# A minibinder on the helical face of ribosomal protein uL22

The surface that this binder covers on uL22, a protein of the bacterial large ribosomal subunit, is a mostly helical patch of leucine, valine and isoleucine, bordered by arginines, a lysine and an aspartate. The 94-residue minibinder lays its first two helices across it.

Target sequence: MNFTATARYRRISTRRVRLVADLVRGRNVLDALKILKGTPKAGAIVLSEVIESARANAVEMDKQKNLRVNPDLFVVSELKIDGGPIIKRFRPMSMGRAGKIRRRTTHITAVLSDGQPKEKQRRRK

Starting binder: DDVEIIFLAAKLMVEGKVPPENVEAAFRDYIAELAEQLARAGPRKRRRIKADLRKLVRMLEELLRDLDRDDPDYRELRRILRRMIREIRRVIRQ

Co-folded model of the target and the binder:
């Protein structure tokens, strides 16, 4: 069972978000949030927001449908970090104006799954 | 700035707060990006990047030195830290 949240058009380096995402990918949701809270980087803030949104979606869906899930036991099964469009505000001109260029956007998708640990990677058949 | 993330990752690994596999994934991405940055960098920027990398090496060496050398629970951590240092030094030489 998967619960998802997405943040789009965030003005943050895709590279830096990916490095922080690597630290928490596959972790239990509470552990991931704890790690991100201790990471004083803007990427950690954005990742925390998206992960919290996915957890809130799980809590709300559980309330509505009585799914008998504990979102606090979920794992961060996916963190997808996509580079968005590079946006240049203006056409090049010979006026010598320093480029206040809004270039990079980043899209972040977090997927939480019930992450129930299995005894082994495989079961006997 | 990326240096600070990598050192923080290594420190959290040593403290048992982040699994080694996550730190290795972050480091692998970092090294790949460094190769691209250095290929595009002019001489001044290359010197700055390498200075930052030498600082990172010193910080990782200090972290490695603080691990109990004979504790088998730290064997994998020491191996990972040594590999990170070696890889960074290889990048500095290029």
């Amino acid at each position: 069972m998967n619960f998802t949240a997405t943040a789009r058009y965030r003005r943050i380096s895709t590279r830096r978000v990916r490095l922080v995402a690597d630290l928490v990918r596959g972790r239990n949701v509470l552990d991931a949030l704890k790690i991100l809270k201790g990471t004083p980087k803007a990427g950690a803030i954005v990742l925390s927001e998206v992960i919290e949104s996915a957890r809130a979606n799980a809590v709300e869906m559980d309330k509505q449908k009585n799914l008998r899930v504990n979102p606090d036991l979920f794992v961060v099964s996916e963190l997808k970090i996509d580079g968005g469009p590079i946006i240049k505000r203006f056409r090049p001109m010979s006026m010598g104006r320093a480029g206040k260029i809004r270039r990079r956007t980043t899209h972040i998708t977090a997927v939480l799954s019930d992450g129930q640990p299995k005894e082994k990677q495989r079961r006997r058949k | 700035d990326d240096v600070e993330i990598i050192f923080l990752a290594a420190k959290l690994m040593v403290e048992g707060k982040v699994p080694p596999e996550n730190v290795e994934a972050a480091f692998r991405d970092y090294i790949a990006e460094l190769a691209e940055q250095l290929a595009r960098a002019g001489p001044r920027k290359r010197r700055r990047i390498k200075a930052d990398l030498r600082k990172l090496v010193r910080m990782l060496e200090e972290l490695l030195r603080d691990l109990d050398r004979d504790d088998p629970d730290y064997r994998e951590l020491r191996r990972i830290l040594r590999r990170m240092i070696r890889e960074i030094r290889r990048v500095i030489r290029q």

All structures and binding effects here come from computation, not from measurement. Every replacement is in the binder, and each variant is compared with the parent sequence, the best design up to that point.

## Along helix 2

Asp29Arg replaces an aspartate that sits close to the like charge of target Asp22. It is predicted to boost binding, and the variant becomes the parent sequence. Arg29 forms a salt bridge with that aspartate and packs against target Arg18 and Leu19. Turning repulsion into attraction probably outweighs the new proximity to the positive charges of target Arg18 and Arg25.

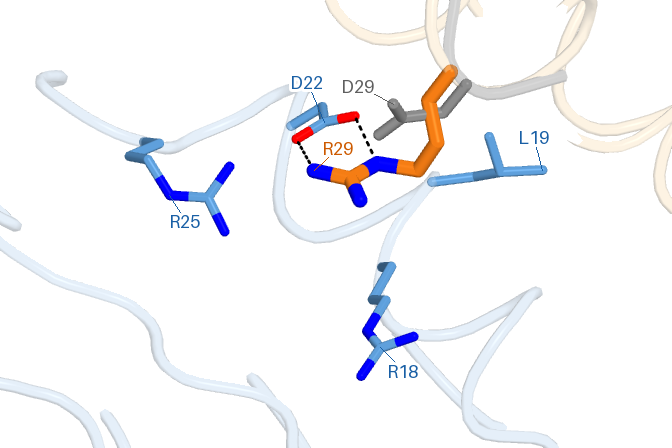
Asp29Arg beside target Arg18, Leu19, Asp22 and Arg25, with the old side chain gray, the new one orange and target residues blue. These views use one predicted model apiece and draw its polar contacts as dashes; a bond that most other predictions lack is treated as absent in the text.

Leu34Ala shortens a side chain with no steady target contact. The change is predicted to be harmless, though it brings no gain and is not kept. Ala34 also stays clear of the target, while binder Ala25 gains contact with target Asp22 and binder Tyr30 loses its packing on target Leu19.

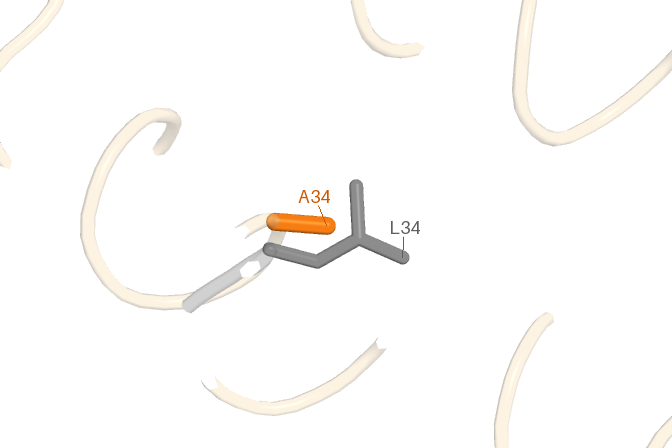
Leu34Ala, with no target residue near enough to draw.

Arg29Gly removes the side chain that pairs with target Asp22 and rests on target Arg18 and Leu19. This variant is predicted to bind far worse. Glycine makes no lasting contact, and binder Ile5 and Tyr30 lose packing too. The missing salt bridge and a more flexible helix may both contribute.

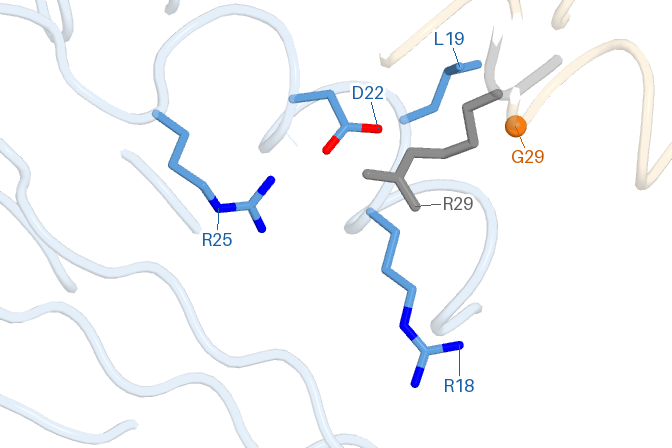
Arg29Gly with target Arg18, Leu19, Asp22 and Arg25.

Asn22Gly alters a residue that hydrogen-bonds to the backbone of target Asp22, Leu23 and Arg25 and packs on target Leu23. It is predicted to diminish binding sharply, leaving no reliable docked arrangement. The asparagine amide likely caps the end of a target helix, which glycine has no side chain to do.

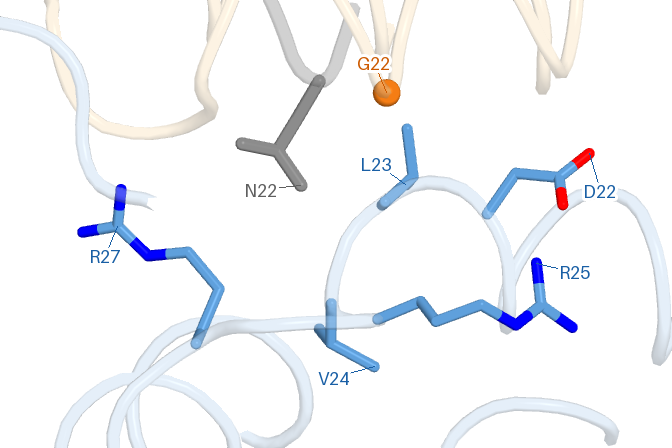
Asn22Gly near target Asp22, Leu23, Val24, Arg25 and Arg27.

## Across the two contact helices

Leu12Tyr + Ala25Ser + Ala26Lys + Arg29Met changes the Arg29 salt bridge and several light contacts: Leu12 grazes target Ile35 and Thr39, Ala25 target Asp22, and Ala26 target Leu19, Asp22 and Leu23. The combination is predicted to be very harmful, and its placement is uncertain. Lost charge pairing or crowding at position 26 could be responsible, but the effects cannot be separated.

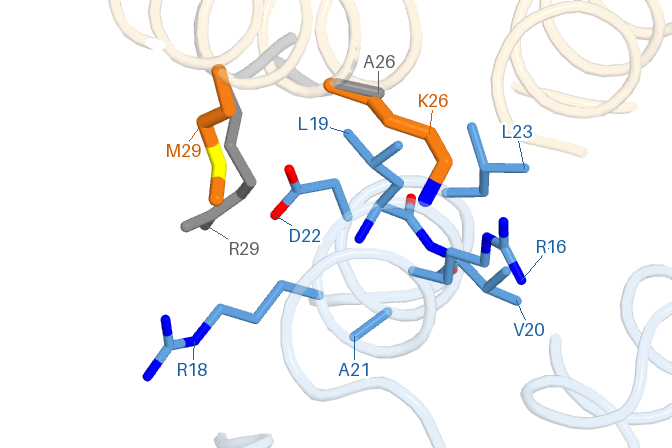
Arg29Met and Ala26Lys overlaid on the parent's pose, near target Arg18, Leu19, Asp22 and Leu23.

In Glu4Asp + Ile5Val + Arg29Lys + Tyr30Asn, the original Glu4 pairs with target Lys41, and Ile5 packs on target Arg16, Leu19, Val20 and Lys41. Arg29 pairs with target Asp22, and Tyr30 rests on target Leu19. The variant is predicted to bind much worse, with no dependable pose. Charges are preserved but every side chain is shorter, so reach may matter.

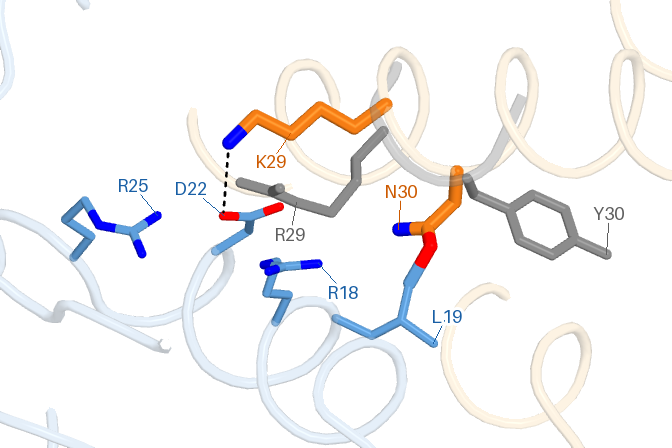
Arg29Lys and Tyr30Asn with target Arg18, Leu19, Asp22 and Arg25.

Leu8Ser + Pro19Gln + Asn22Val + Ala26Tyr replaces Leu8 against target Thr39, Pro19 against target Arg27, the backbone-bonding Asn22 and the lightly touching Ala26. Together they are predicted to diminish binding greatly, and no convincing complex forms. Valine cannot make the amide's hydrogen bonds, one plausible cause among several.

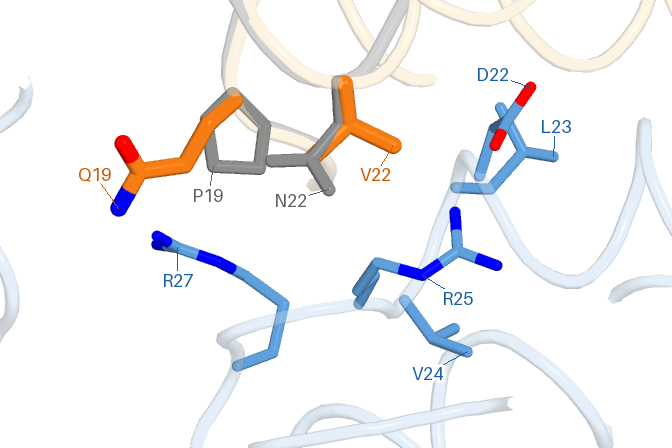
Asn22Val and Pro19Gln superimposed on the parent's pose, near target Asp22, Leu23, Arg25 and Arg27.

Glu4Ile + Ile5Glu + Ala26Val + Glu33Leu swaps the Glu4 partner of target Lys41 with its packed neighbor Ile5. It also changes Ala26, beside target Leu23, and Glu33, against target Arg15. The set is predicted to be severely harmful, with the binder's position unresolved. A charge facing target Leu19 and Val20 may be costly, as may the loss of acids beside basic residues.

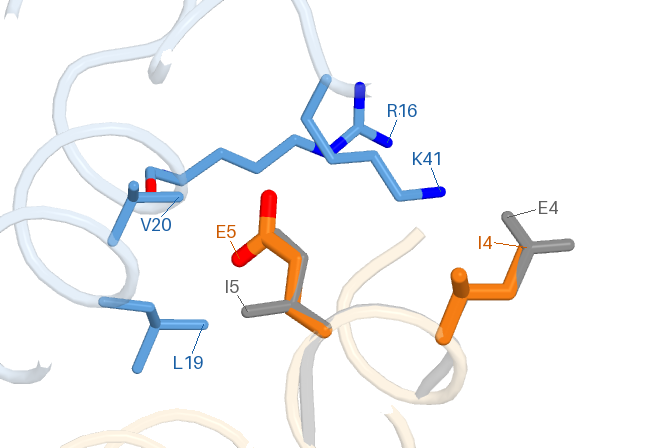
Ile5Glu and Glu4Ile laid onto the parent's pose, with target Arg16, Leu19, Val20 and Lys41.

Next is Asp1Glu + Val18Tyr + Glu24Lys + Ala26Ile. Asp1 brushes target Arg16 and Lys41, Val18 packs on target Ile35, Glu24 has no steady partner, and Ala26 just reaches the target helix. This variant is predicted to bind far worse and has no trustworthy pose. Extra bulk at 18 or 26 might hold the surfaces apart.

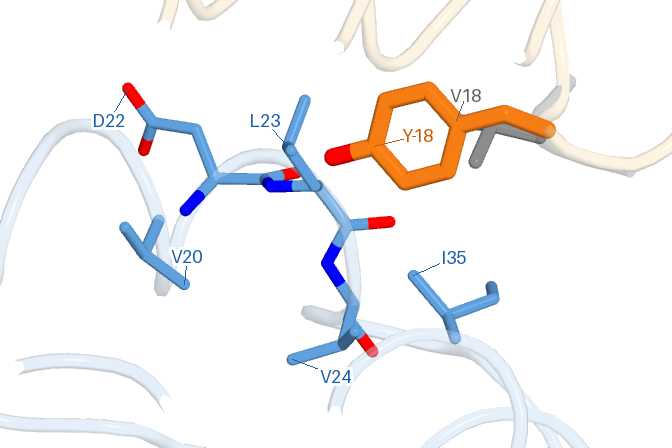
Val18Tyr placed on the parent's pose, near target Val20, Leu23, Val24 and Ile35.

## The N-terminus and the hydrophobic patch

Asp1Ser removes the acid that lightly touches target Arg16 and Lys41. Binding is predicted to stay about the same, and the parent sequence is retained. Serine keeps those faint contacts, suggesting that the terminal charge matters little. A salt bridge from binder Glu21 to target Arg27 disappears without evident cost.

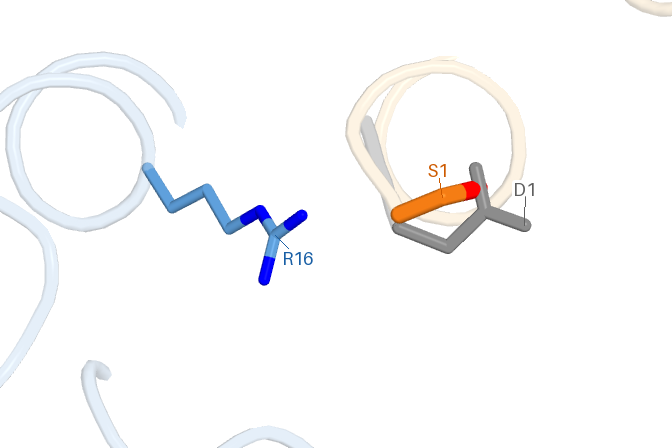
Asp1Ser beside target Arg16.

Tyr30Gln replaces the ring lying on target Leu19. It is predicted to be very harmful, and the binder no longer docks convincingly. Since Leu34Ala loses that contact harmlessly, the contact alone is a poor explanation; the ring may also support the binder's fold.

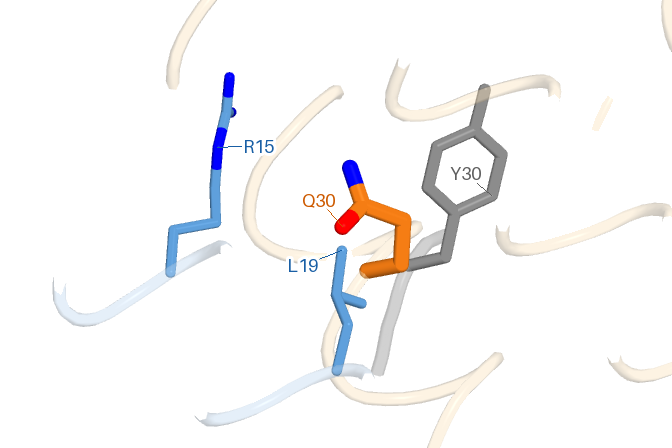
Tyr30Gln with target Arg15 and Leu19.

Asp1Ser + Leu8Lys + Glu24Ser + Arg29His changes the lightly engaged Asp1, Leu8 on target Thr39, the unpartnered Glu24 and Arg29 opposite target Asp22. The combination is predicted to diminish binding steeply, with no reliable placement. Asp1Ser is tolerated alone, so suspicion falls on the others: mostly neutral histidine pairs poorly with aspartate, and Lys8 could repel target Lys41.

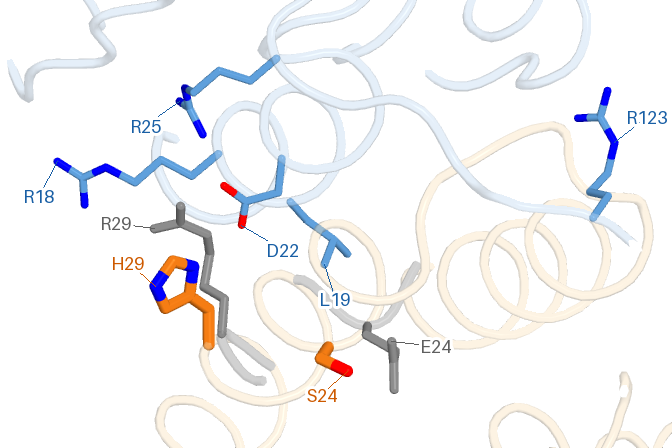
Arg29His and Glu24Ser with target Arg18, Leu19, Asp22, Arg25 and Arg123.

Leu12Val trims a residue that only skims target Ile35 and Thr39. The variant is predicted to bind much worse. Val12 makes no steady contact, and binder Glu21 loses its salt bridge to target Arg27. These small losses hardly explain so large a drop, though valine's poorer fit in helices may contribute.

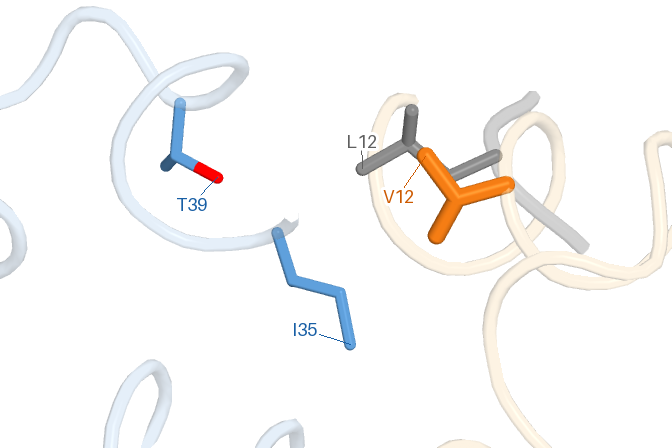
Leu12Val near target Ile35 and Thr39.

Leu8Gly strips away the side chain packed on target Thr39. It is predicted to diminish binding, though less drastically. Glycine offers no contact in exchange and probably loosens helix 1.

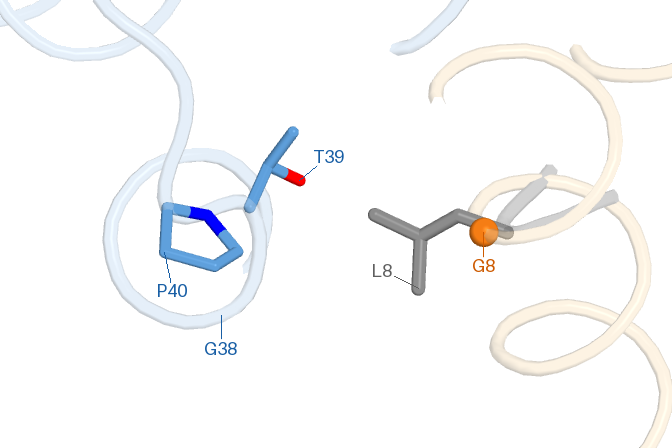
Leu8Gly beside target Gly38, Thr39 and Pro40.

Asp1Trp puts a large ring where the aspartate brushes target Arg16 and Lys41. This is predicted to be strongly harmful. Trp1 just reaches target Arg16 and the binder shifts, breaking the salt bridge from binder Asp2 to that arginine and pulling binder Ile5 off target Val20 and Lys41. Because serine is tolerated, bulk is a likelier cause than lost charge.

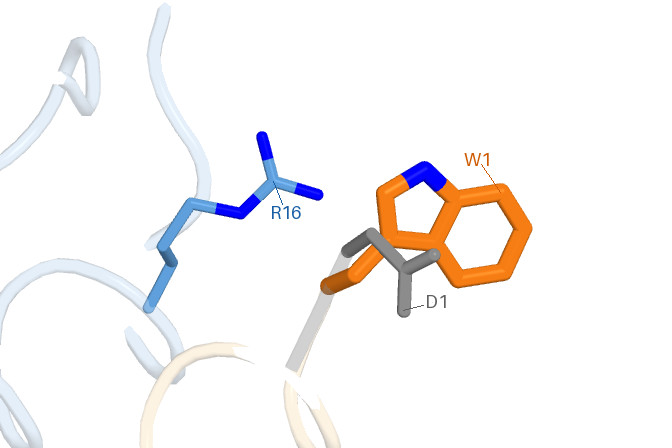
Asp1Trp next to target Arg16.

Ile5Glu, now alone, replaces the side chain nestled among target Arg16, Leu19, Val20 and Lys41. The variant is predicted to bind far worse, with no credible pose. Despite the basic neighbors, this spot appears to need a hydrophobic group, since burying a carboxylate against leucine and valine is costly.

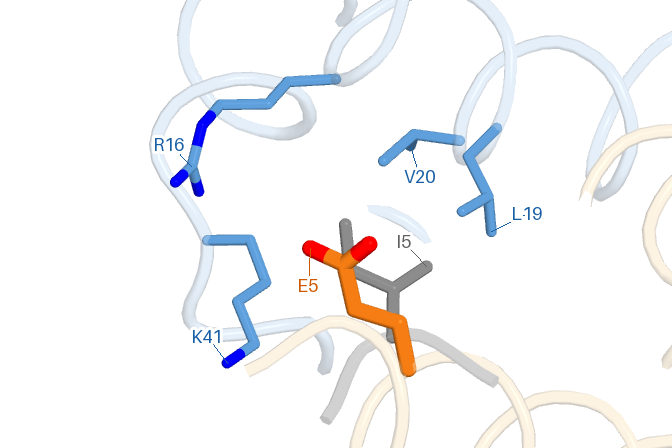
Ile5Glu among target Arg16, Leu19, Val20 and Lys41.

## The rim of the interface

In Leu8Asp + Glu33Asp + Gln37Arg + Glu61Arg, the original Leu8 packs on target Thr39, Glu33 packs on target Arg15, and Gln37 grazes that same arginine. Glu61, in helix 3, has no steady target contact. The set is predicted to boost binding and becomes the parent sequence.

Asp8 trades the packing for a salt bridge with target Lys41. Asp33 stays against target Arg15, Arg37 packs there too despite the like charge, and Arg61 remains out of contact. The new salt bridge is a plausible contributor, but no replacement is tested alone.

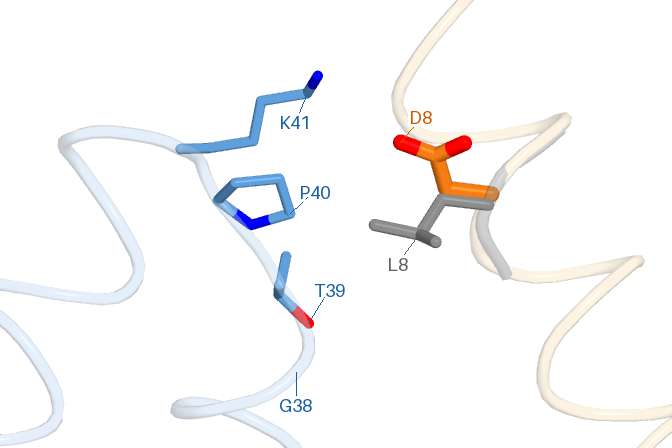
Leu8Asp with target Gly38, Thr39, Pro40 and Lys41.

Leu12Lys + Glu21Asp + Asn22Tyr + Arg37Phe alters Leu12 and Glu21, which lightly touch target Thr39 and Glu119 respectively, along with the backbone-bonding Asn22 and Arg37 on target Arg15. It is predicted to be highly harmful, leaving the complex poorly defined. Single replacements show positions 12 and 22 to be sensitive, so either could be involved.

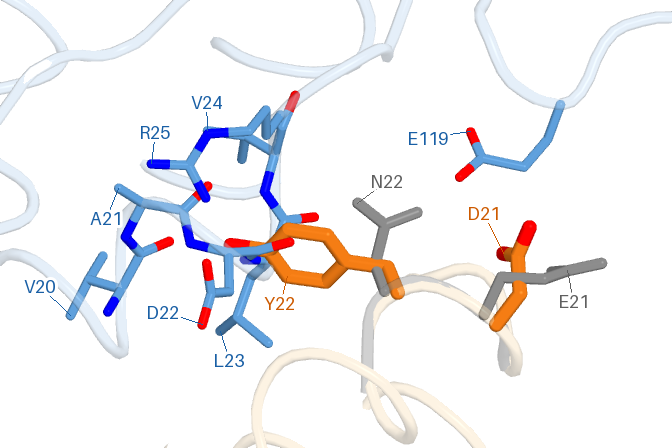
Asn22Tyr and Glu21Asp overlaid on the parent's pose, near target Asp22, Leu23, Arg25 and Glu119.

## The whole interface

The best design carries Leu8Asp + Asp29Arg + Glu33Asp + Gln37Arg + Glu61Arg. It is predicted to bind better than the starting binder, with a confidently modelled interface.

Its sequence: DDVEIIFDAAKLMVEGKVPPENVEAAFRRYIADLAERLARAGPRKRRRIKADLRKLVRMLRELLRDLDRDDPDYRELRRILRRMIREIRRVIRQ

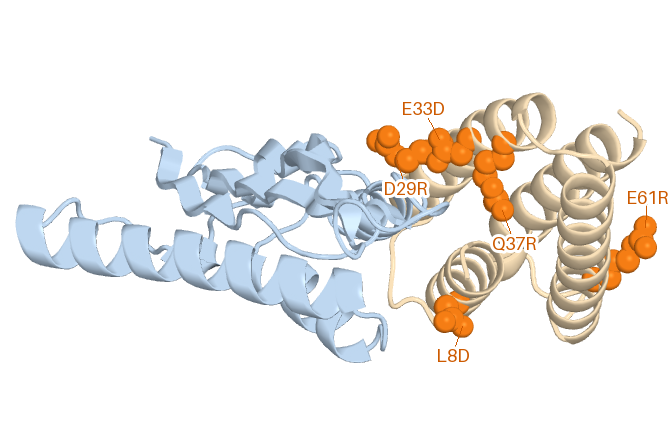
The final complex, with the target pale blue, the binder pale orange and side chains that differ from the start as orange spheres.

The predictions favor a binder with hydrophobic Ile5 against target Leu19 and Val20, the Asn22 amide bonded to the target backbone, and a long, positive Arg29 opposite target Asp22. They also favor keeping Leu12 and Tyr30, although contacts only partly explain why. Around this center, acids at binder positions 2, 4 and 8 complement target Arg15, Arg16 and Lys41, though their individual value is untested.

The computed results argue against a charge at binder position 5, a bulky ring at 1, and glycine at 8, 22 or 29. Ala26 is probably best left small, with the caveat that larger residues appear there only alongside other replacements.